User: The target is a DsrE family protein from a Nitrospinota bacterium.

Target sequence: MAKKLGILLFNGPDSQDVHTAIGLAESALARGVEVDIFMMHKAVLNSAVPALEALADKGARITVCAHNADQLKAARSEKFHYGSQYDHANIVADSDRYLAFV

Starting antibody Fv: VH: EVQLQQPGPVLVKPGPSVKISCKASGFNFKKYAIHWVKQSHGKSLEWIGLVSGLDGATYYNQQFKGKATLTVDTSSSTAYMDLNSLTSEDSAVYYCTRDSRFYYTFDVWGTGTTVTVSS VL: QIVLTQSPALMAASPGEKVTITCSVSSSIATYVFHWYQQKSETSPKPWIYGAKNLTSGVPVRFSGSGSGTSYSLTISSMEAEDAATYYCQQYYNDVFTFGGGTKLEIK

Here is the predicted structure of the unmutated complex.
Amino acid sequence: MAKKLGILLFNGPDSQDVHTAIGLAESALARGVEVDIFMMHKAVLNSAVPALEALADKGARITVCAHNADQLKAARSEKFHYGSQYDHANIVADSDRYLAFV
Amino acid sequence: EVQLQQPGPVLVKPGPSVKISCKASGFNFKKYAIHWVKQSHGKSLEWIGLVSGLDGATYYNQQFKGKATLTVDTSSSTAYMDLNSLTSEDSAVYYCTRDSRFYYTFDVWGTGTTVTVSS
Amino acid sequence: QIVLTQSPALMAASPGEKVTITCSVSSSIATYVFHWYQQKSETSPKPWIYGAKNLTSGVPVRFSGSGSGTSYSLTISSMEAEDAATYYCQQYYNDVFTFGGGTKLEIK
């Protein structure tokens, strides 16, 4: 019944993308919209941004590409799910709106 | 009623292959992945892999790559598992199951197919 | 590489006893991908508790789930004969689904 917003993050911390996505996600959560974020490639390095753990505490689901996280030695959090393109495909399929930051 | 139907017990000799079907009914097959799980006599459950009902994409447990091949026939809402090069270690109950997508829960299970590889 | 270790492997409880079954996970995982299944003799497993804490429809309220990260448990507040079964924990990490070894719960 609740609407779902899916977000793909591709770019790392040198981009403002993570901060824009957090703002959108917070607004969506405040409106009762479910939020799924998938991070791949250099975006896995955004795991060090404290506001992402805070977003997970607010009920957002955050999935990190495990392969990329291992390659780039990204920070780990027990609040994130570690997955792959299977998870990304499920997010795309289940979301009412899907936004890609590439 | 949401169901996954599997064939009854199978007795086979070592060496050849066996193909086990999993017929889905009561839900949109294309929206889900079908998983396969092995249960050796009174032992724990082992995940074999999954196949997407949409496009047939597969993901395998590395331990079962080369042993199992997962396919779908979307037009008949049926998933298949082929087990090749059968040995006594393949004797088990094999389940197909559906993952719930959001929680990744195995929410619907087939009745299981007992495969016995005679020695 | 995620290993689920259930404890105990086998136990018995009298009617009315509190039962606790544990599942340890070798690395921290998100709680929403952690689940419990009930399996009775000669039948398929049934989803029992999903996302660590949520009871599947039809599961009696005497069951509860708890835990996060690497440590999870299933509790029966008051054992009943129909609760005798094998319970499996299960998780999903990096495209791999794994199960615990099971806890066989018997009624005394």

The complexes discussed here are computer models, so every structure and binding outcome is a prediction rather than a measurement.

With each chain numbered sequentially, H: and L: marking the antibody's heavy and light chains and target residues unprefixed, what does H:Y104K do in the first trial?

Advisor: Predicted affinity falls sharply, so the starting sequence remains the working design. In CDR-H3, H:Y104 rests against Y86 and hydrogen-bonds to D87 and N90, all helical target residues. With lysine, the model finds no reliable binding arrangement. A flexible, charged chain probably cannot replace tyrosine's flat ring and hydroxyl.

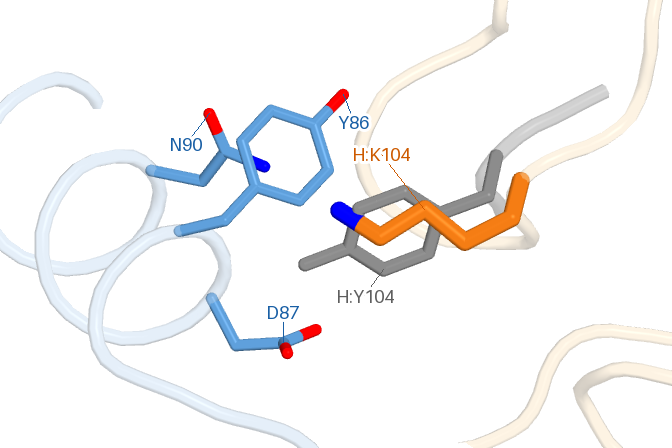
H:Y104K near Y86, D87 and N90, with the old side chain gray, the new one orange and target residues blue. Throughout, dashed lines are the polar contacts of just the one model drawn; the text goes by what most predictions agree on, which may be fewer bonds.

User: What about L:D95P, in CDR-L3?

Advisor: It comes out behind in the prediction and is dropped. The aspartate hydrogen-bonds to S84 in a target loop, despite lying near the similarly charged D87. Proline only grazes S84. Losing that bond, or constraining the backbone, may cost more than removing the repulsion saves.

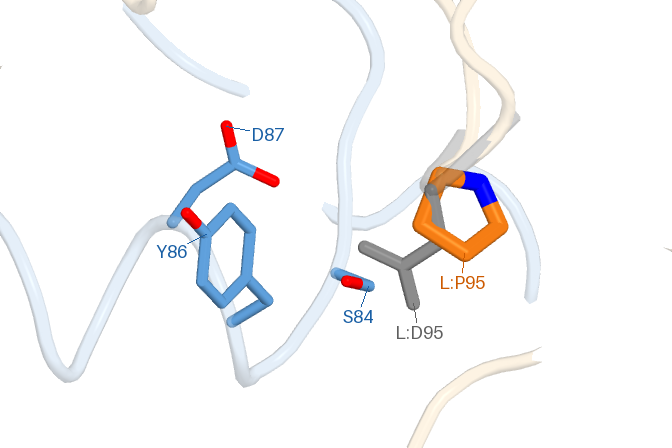
L:D95P with target residues S84, Y86 and D87.

User: And H:L50R, in CDR-H2?

Advisor: Predicted affinity increases, and H:R50 enters the working design. Both leucine and arginine lie against Y86. Elsewhere, H:Y59 loses contact with Y86, while H:R101 gains N90 and H:F102 gains K4 and E34. Arginine can interact favorably with aromatic rings, but the benefit could equally come from CDR-H3 settling differently.

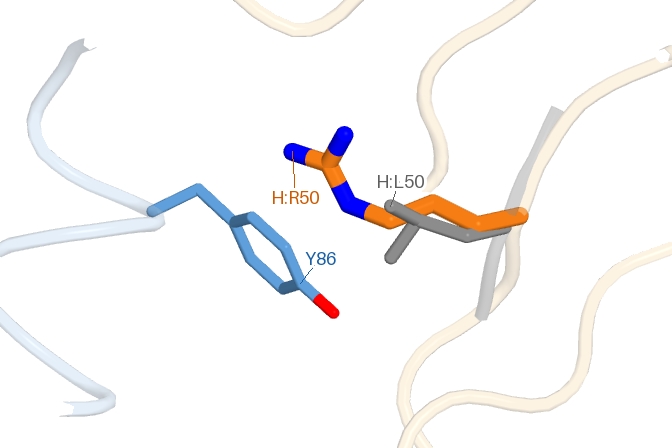
H:L50R beside the target's Y86.

User: How does L:S28H fare?

Advisor: Predicted affinity holds steady, so serine stays. This CDR-L1 residue only brushes the target loop residue E78. Histidine makes fuller contact, and H:R101 picks up A93, but extra contact at this apparently peripheral spot seems to count for little.

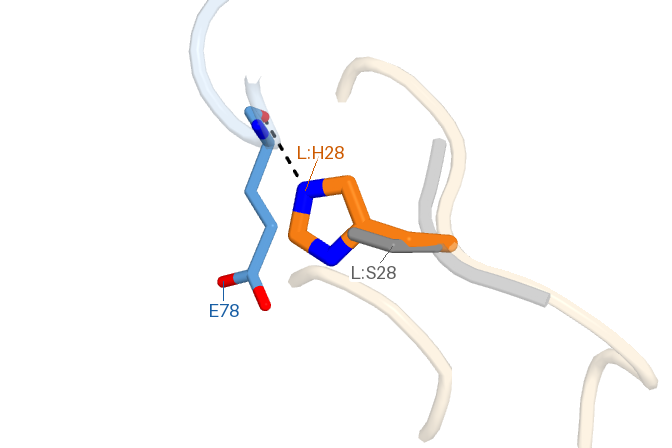
L:S28H next to the target's E78.

User: What happens with L:D95E?

Advisor: This change is expected to reduce affinity and is not kept. Glutamate preserves the hydrogen bond to S84 and adds packing against S84 and Y86, so the contacts don't explain the decline. Since proline also falls behind, the position may need a short polar side chain.

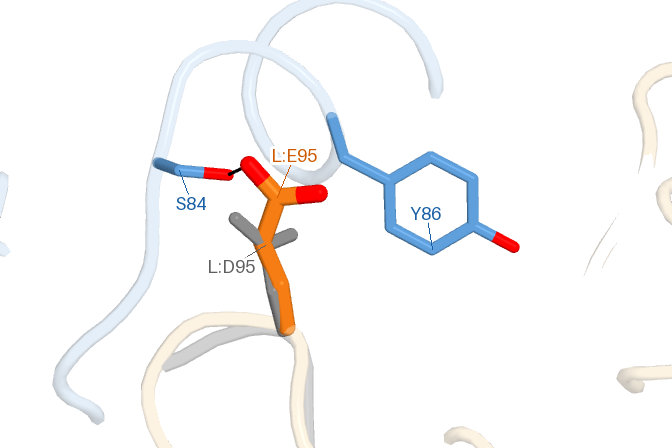
L:D95E with target residues S84 and Y86.

User: What does L:A30M do in CDR-L1?

Advisor: It comes out level in the prediction, and alanine is retained. Alanine touches H81, whereas methionine also reaches K79 and F80, and H:H35 gains a hydrogen bond to Y86. However, L:Y32 loses its H81 contact and its hydrogen bond to T63, and L:Y93 loses its bond to R76. Gains and losses may cancel.

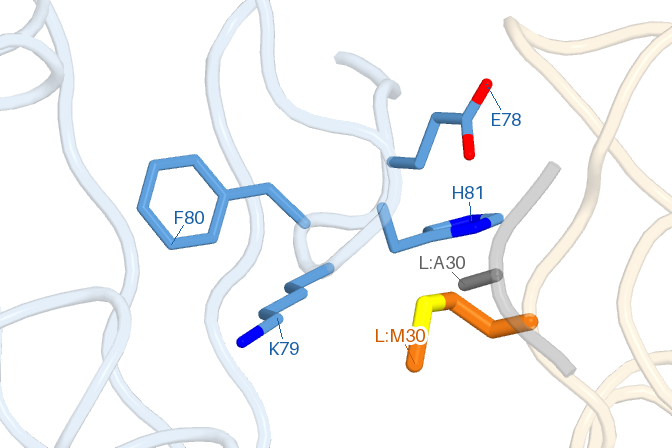
L:A30M alongside target residues E78, K79, F80 and H81.

User: What about H:D99E/L:A30Y together?

Advisor: The pair comes out behind in the prediction, and neither is adopted. In CDR-H3, glutamate keeps aspartate's hydrogen bond to Y86 and also presses against that residue. Tyrosine extends L:A30's contact from H81 to R61, K79 and F80. Meanwhile H:A33 loses Y86, H:F102 loses E34, and H:Y104 loses its packing on D87. The added bulk may displace neighbors, though either change could be responsible.

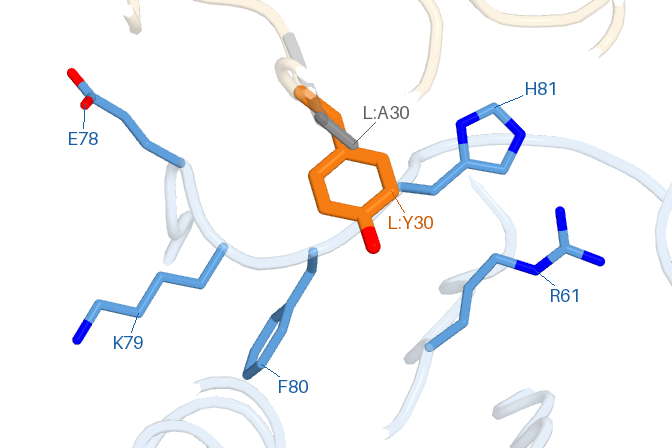
L:A30Y, from the pair, with target residues R61 and E78 to H81.

User: How about H:F102R, in CDR-H3?

Advisor: Predicted affinity rises, and the working design takes H:R102. Phenylalanine lies against the target's strand residues K4, E34 and R61. Arginine keeps the K4 contact and a backbone hydrogen bond to R61, adding a salt bridge with D94 and a hydrogen bond to A2's backbone. Elsewhere, H:H35 bonds to Y86 and H:R101 trades packing on D94 for A93, while H:Y104 loses its N90 bond and L:A30 leaves H81. The new polar interactions probably outweigh these losses and the nearby positive charge of K4.

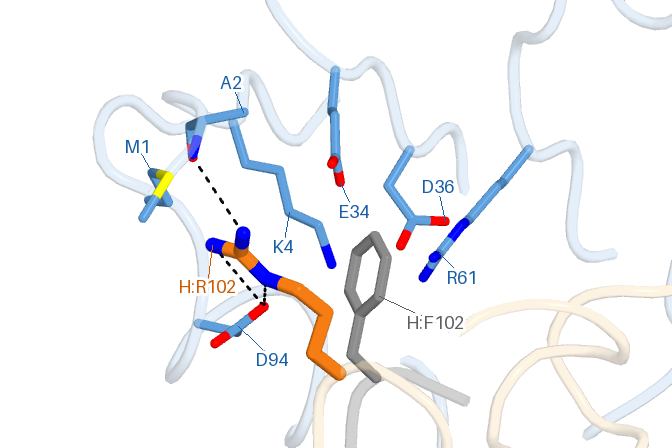
H:F102R among target residues including A2, K4, E34, R61 and D94.

User: What comes of L:Y32W/L:Y92H?

Advisor: Together they are expected to enhance affinity, and both join the working design. In CDR-L1, tyrosine contacts R61, while the broader tryptophan spans R61 and H81. In CDR-L3, histidine keeps tyrosine's packing on H81 and hydrogen bond to D87, and adds a hydrogen bond to H81. L:A30 also regains H81. A closer fit around that strand residue is a plausible cause, but neither change can be credited separately.

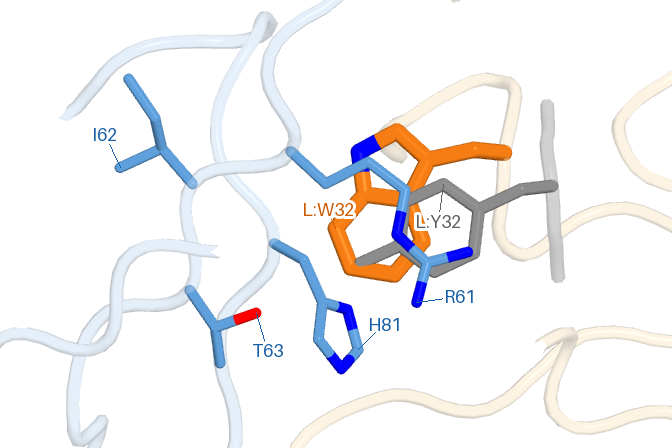
L:Y32W, from the pair, with target residues R61, I62, T63 and H81.

User: And H:D99M/L:D95E?

Advisor: Predicted affinity decreases steeply, so both aspartates stay. Methionine touches Y86 but cannot keep H:D99's hydrogen bond to it. Glutamate still bonds to S84 and sits near D87, now also contacting Y86. H:A33 and H:H35 lose Y86 and H:R101 loses A93, although H:R101 and H:Y104 gain bonds to N90. L:D95E is already unfavorable alone, and stripping polar partners from Y86 probably adds to the cost.

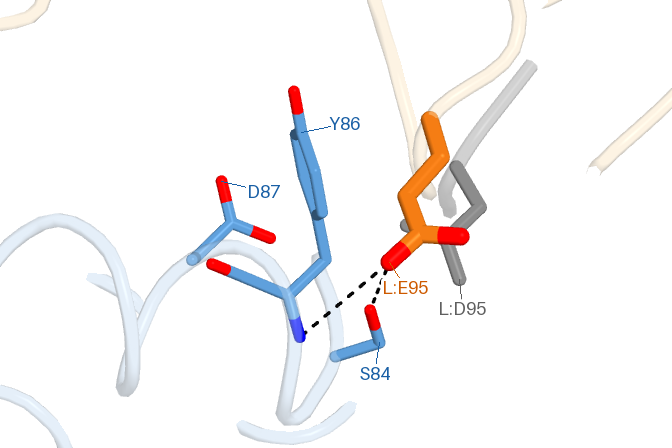
L:D95E, from the pair, near target residues S84, Y86 and D87.

User: What is the effect of L:F97L, in CDR-L3?

Advisor: Predicted affinity is essentially unchanged, and phenylalanine remains. Its ring only skims Y86, and the smaller leucine has no consistent target contact. H:Y104 also loses its packing on Y86, so the phenylalanine may support that neighbor, but the contacts don't explain why the loss is tolerated.

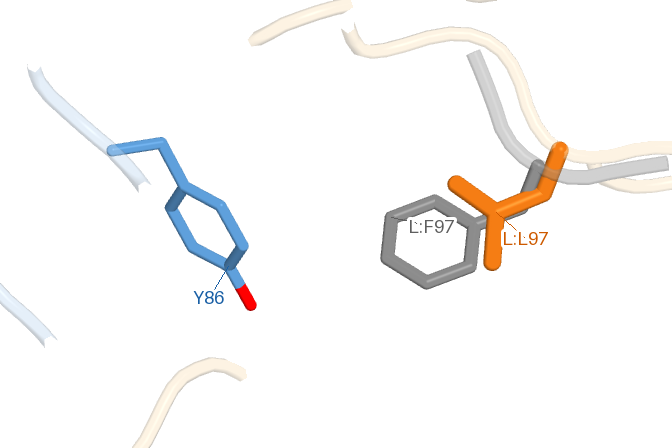
L:F97L near the target's Y86.

User: What about L:N94H in the same loop?

Advisor: It comes out even in the prediction and is set aside. Asparagine and histidine both touch A66 and form a main-chain hydrogen bond with the backbone of Y82, on a target strand. That bond needs no particular side chain, which likely explains the tolerance.

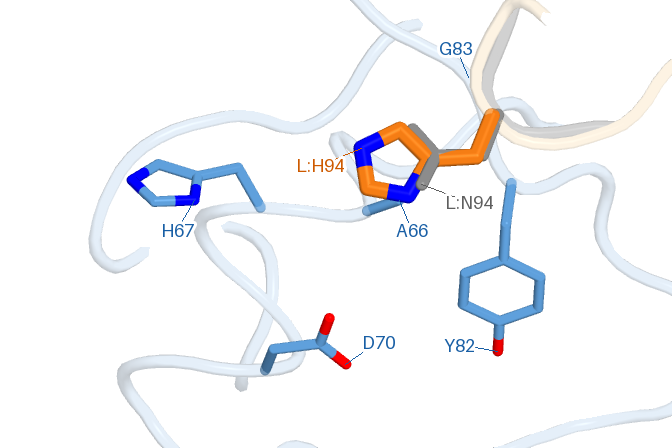
L:N94H with target residues A66, H67, D70, Y82 and G83.

User: And its neighbor, L:Y93M?

Advisor: No real shift in affinity is predicted, so tyrosine stays. It hydrogen-bonds to R76 and rests on Y82, whereas methionine makes only glancing contact with E78, F80 and H81. L:A30 and L:V33 lose H81, as does L:H92's hydrogen bond. New bonds from L:N94 to H81 and Y82, and from H:Y104 to N90, may compensate.

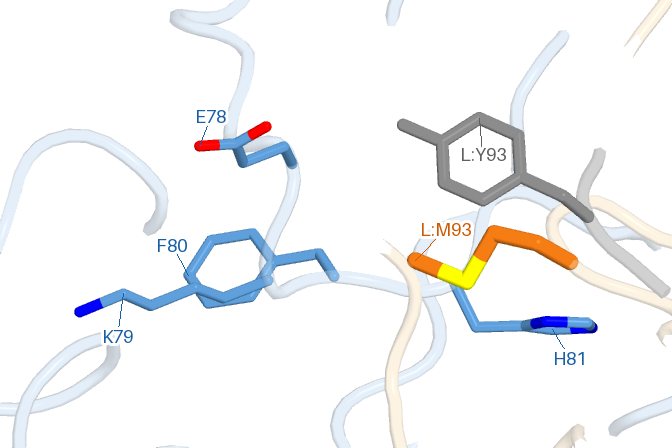
L:Y93M near target residues E78 to H81, with the old binder laid onto the new pose.

User: What does H:R50L/H:R102K do?

Advisor: Predicted affinity stays about the same, and the working design keeps both arginines. Leucine contacts Y86 as arginine does, and H:Y59 returns to Y86. In the working design, H:R102 now bridges to both E34 and D94. Lysine preserves those salt bridges and the backbone bond to R61, while giving up the A2 bond and packing on M1 and K4. This suggests that positive charge matters most there, and that H:R50 may be dispensable in this setting, though the pairing could hide opposing effects.

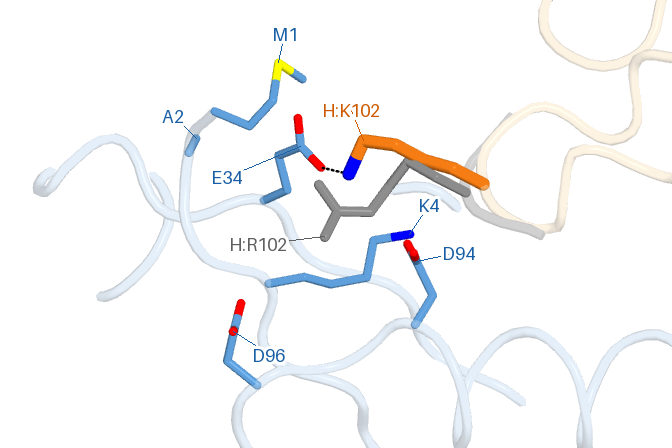
H:R102K, from the pair, among target residues including K4, E34 and D94.

User: How does L:N94Q turn out?

Advisor: It comes out neither ahead nor behind in the prediction, so asparagine is kept. The longer glutamine retains the A66 contact and backbone bond with Y82, adding packing on Y82 and a hydrogen bond to R76. As with histidine, the shared backbone interaction seems to matter more than the side chain.

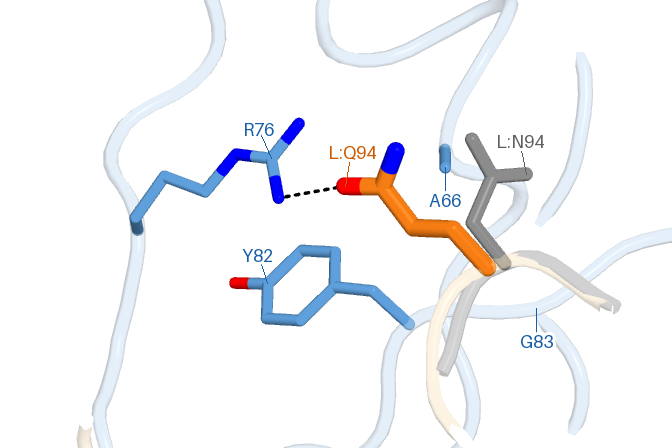
L:N94Q with target residues A66, R76, Y82 and G83.

User: What about H:R102Y/H:Y104W?

Advisor: The pair is expected to reduce affinity greatly and is discarded. No dependable complex emerges, so the new contacts are unknown. Tyrosine removes the charge that pairs H:R102 with E34 and D94, and tryptophan puts a larger ring without a hydroxyl where H:Y104 fits against Y86, D87 and N90. Since the starting design accommodates phenylalanine at H:102, tryptophan is the likelier cause, but this trial doesn't isolate it.

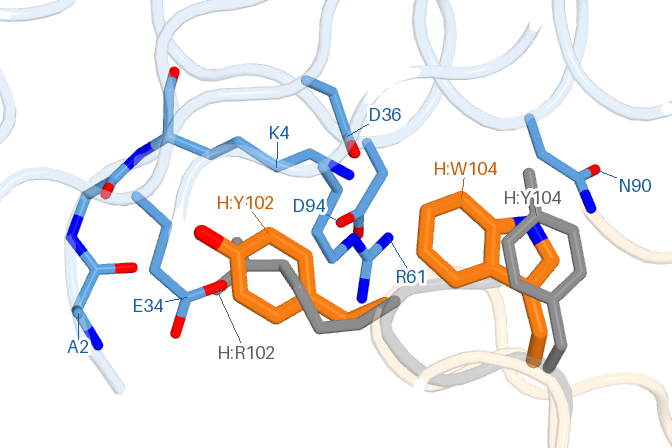
H:R102Y/H:Y104W laid onto the earlier design's pose, near target residues including K4, E34, N90 and D94.

User: And H:R101K, in CDR-H3?

Advisor: Predicted affinity hardly moves, and arginine stays. It lies along the target helix at N90 and A93 and forms a salt bridge with D94, while lysine keeps only the N90 contact. That bridge may be expendable because H:R102 also pairs with D94.

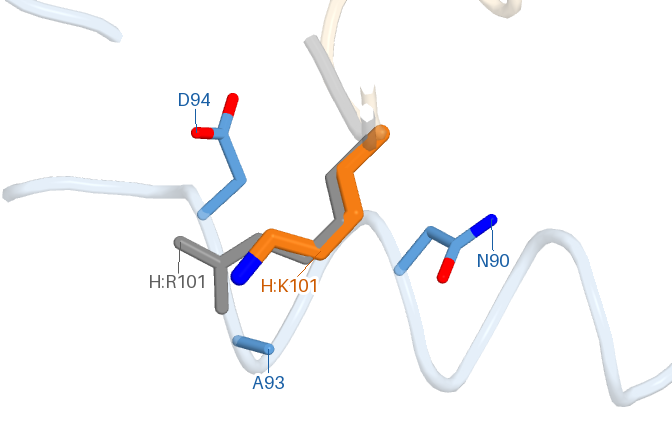
H:R101K beside target residues N90, A93 and D94.

User: Which design is best overall, and what does this target want from a binder?

Advisor: The best carries H:L50R/H:F102R/L:Y32W/L:Y92H. It comes out far ahead of the start in the prediction, with a confidently modeled interface.

Its sequence: VH: EVQLQQPGPVLVKPGPSVKISCKASGFNFKKYAIHWVKQSHGKSLEWIGRVSGLDGATYYNQQFKGKATLTVDTSSSTAYMDLNSLTSEDSAVYYCTRDSRRYYTFDVWGTGTTVTVSS VL: QIVLTQSPALMAASPGEKVTITCSVSSSIATWVFHWYQQKSETSPKPWIYGAKNLTSGVPVRFSGSGSGTSYSLTISSMEAEDAATYYCQQHYNDVFTFGGGTKLEIK

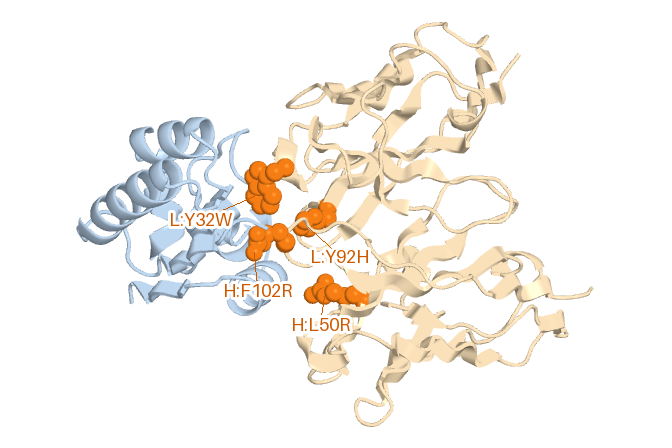
The final complex, target pale blue and binder pale orange, with side chains that differ from the start as orange spheres.

The predictions favor a close, partly polar fit around the target's Y86, D87 and N90. That means tyrosine at H:104, aspartate at H:99 to hydrogen-bond to Y86, and aspartate at L:95 to reach S84, with H:A33, H:H35 and H:R50 also surrounding Y86. The advantage of arginine over leucine at H:50 may depend on context.

They also favor a long, positive side chain at H:102, facing E34 and D94, and the combination of L:W32 and L:H92, which covers R61 and H81 while bonding to H81 and D87. L:94 contributes a backbone bond to Y82 and accepts different polar side chains. The single changes tried at L:28, L:30, L:93, L:97 and H:101 leave predicted affinity about the same, even when they add contact.

The changes to avoid, according to the predictions, are lysine at H:104 and proline or glutamate at L:95. Replacing H:D99 or enlarging H:Y104 also looks risky, although that evidence comes only from paired changes.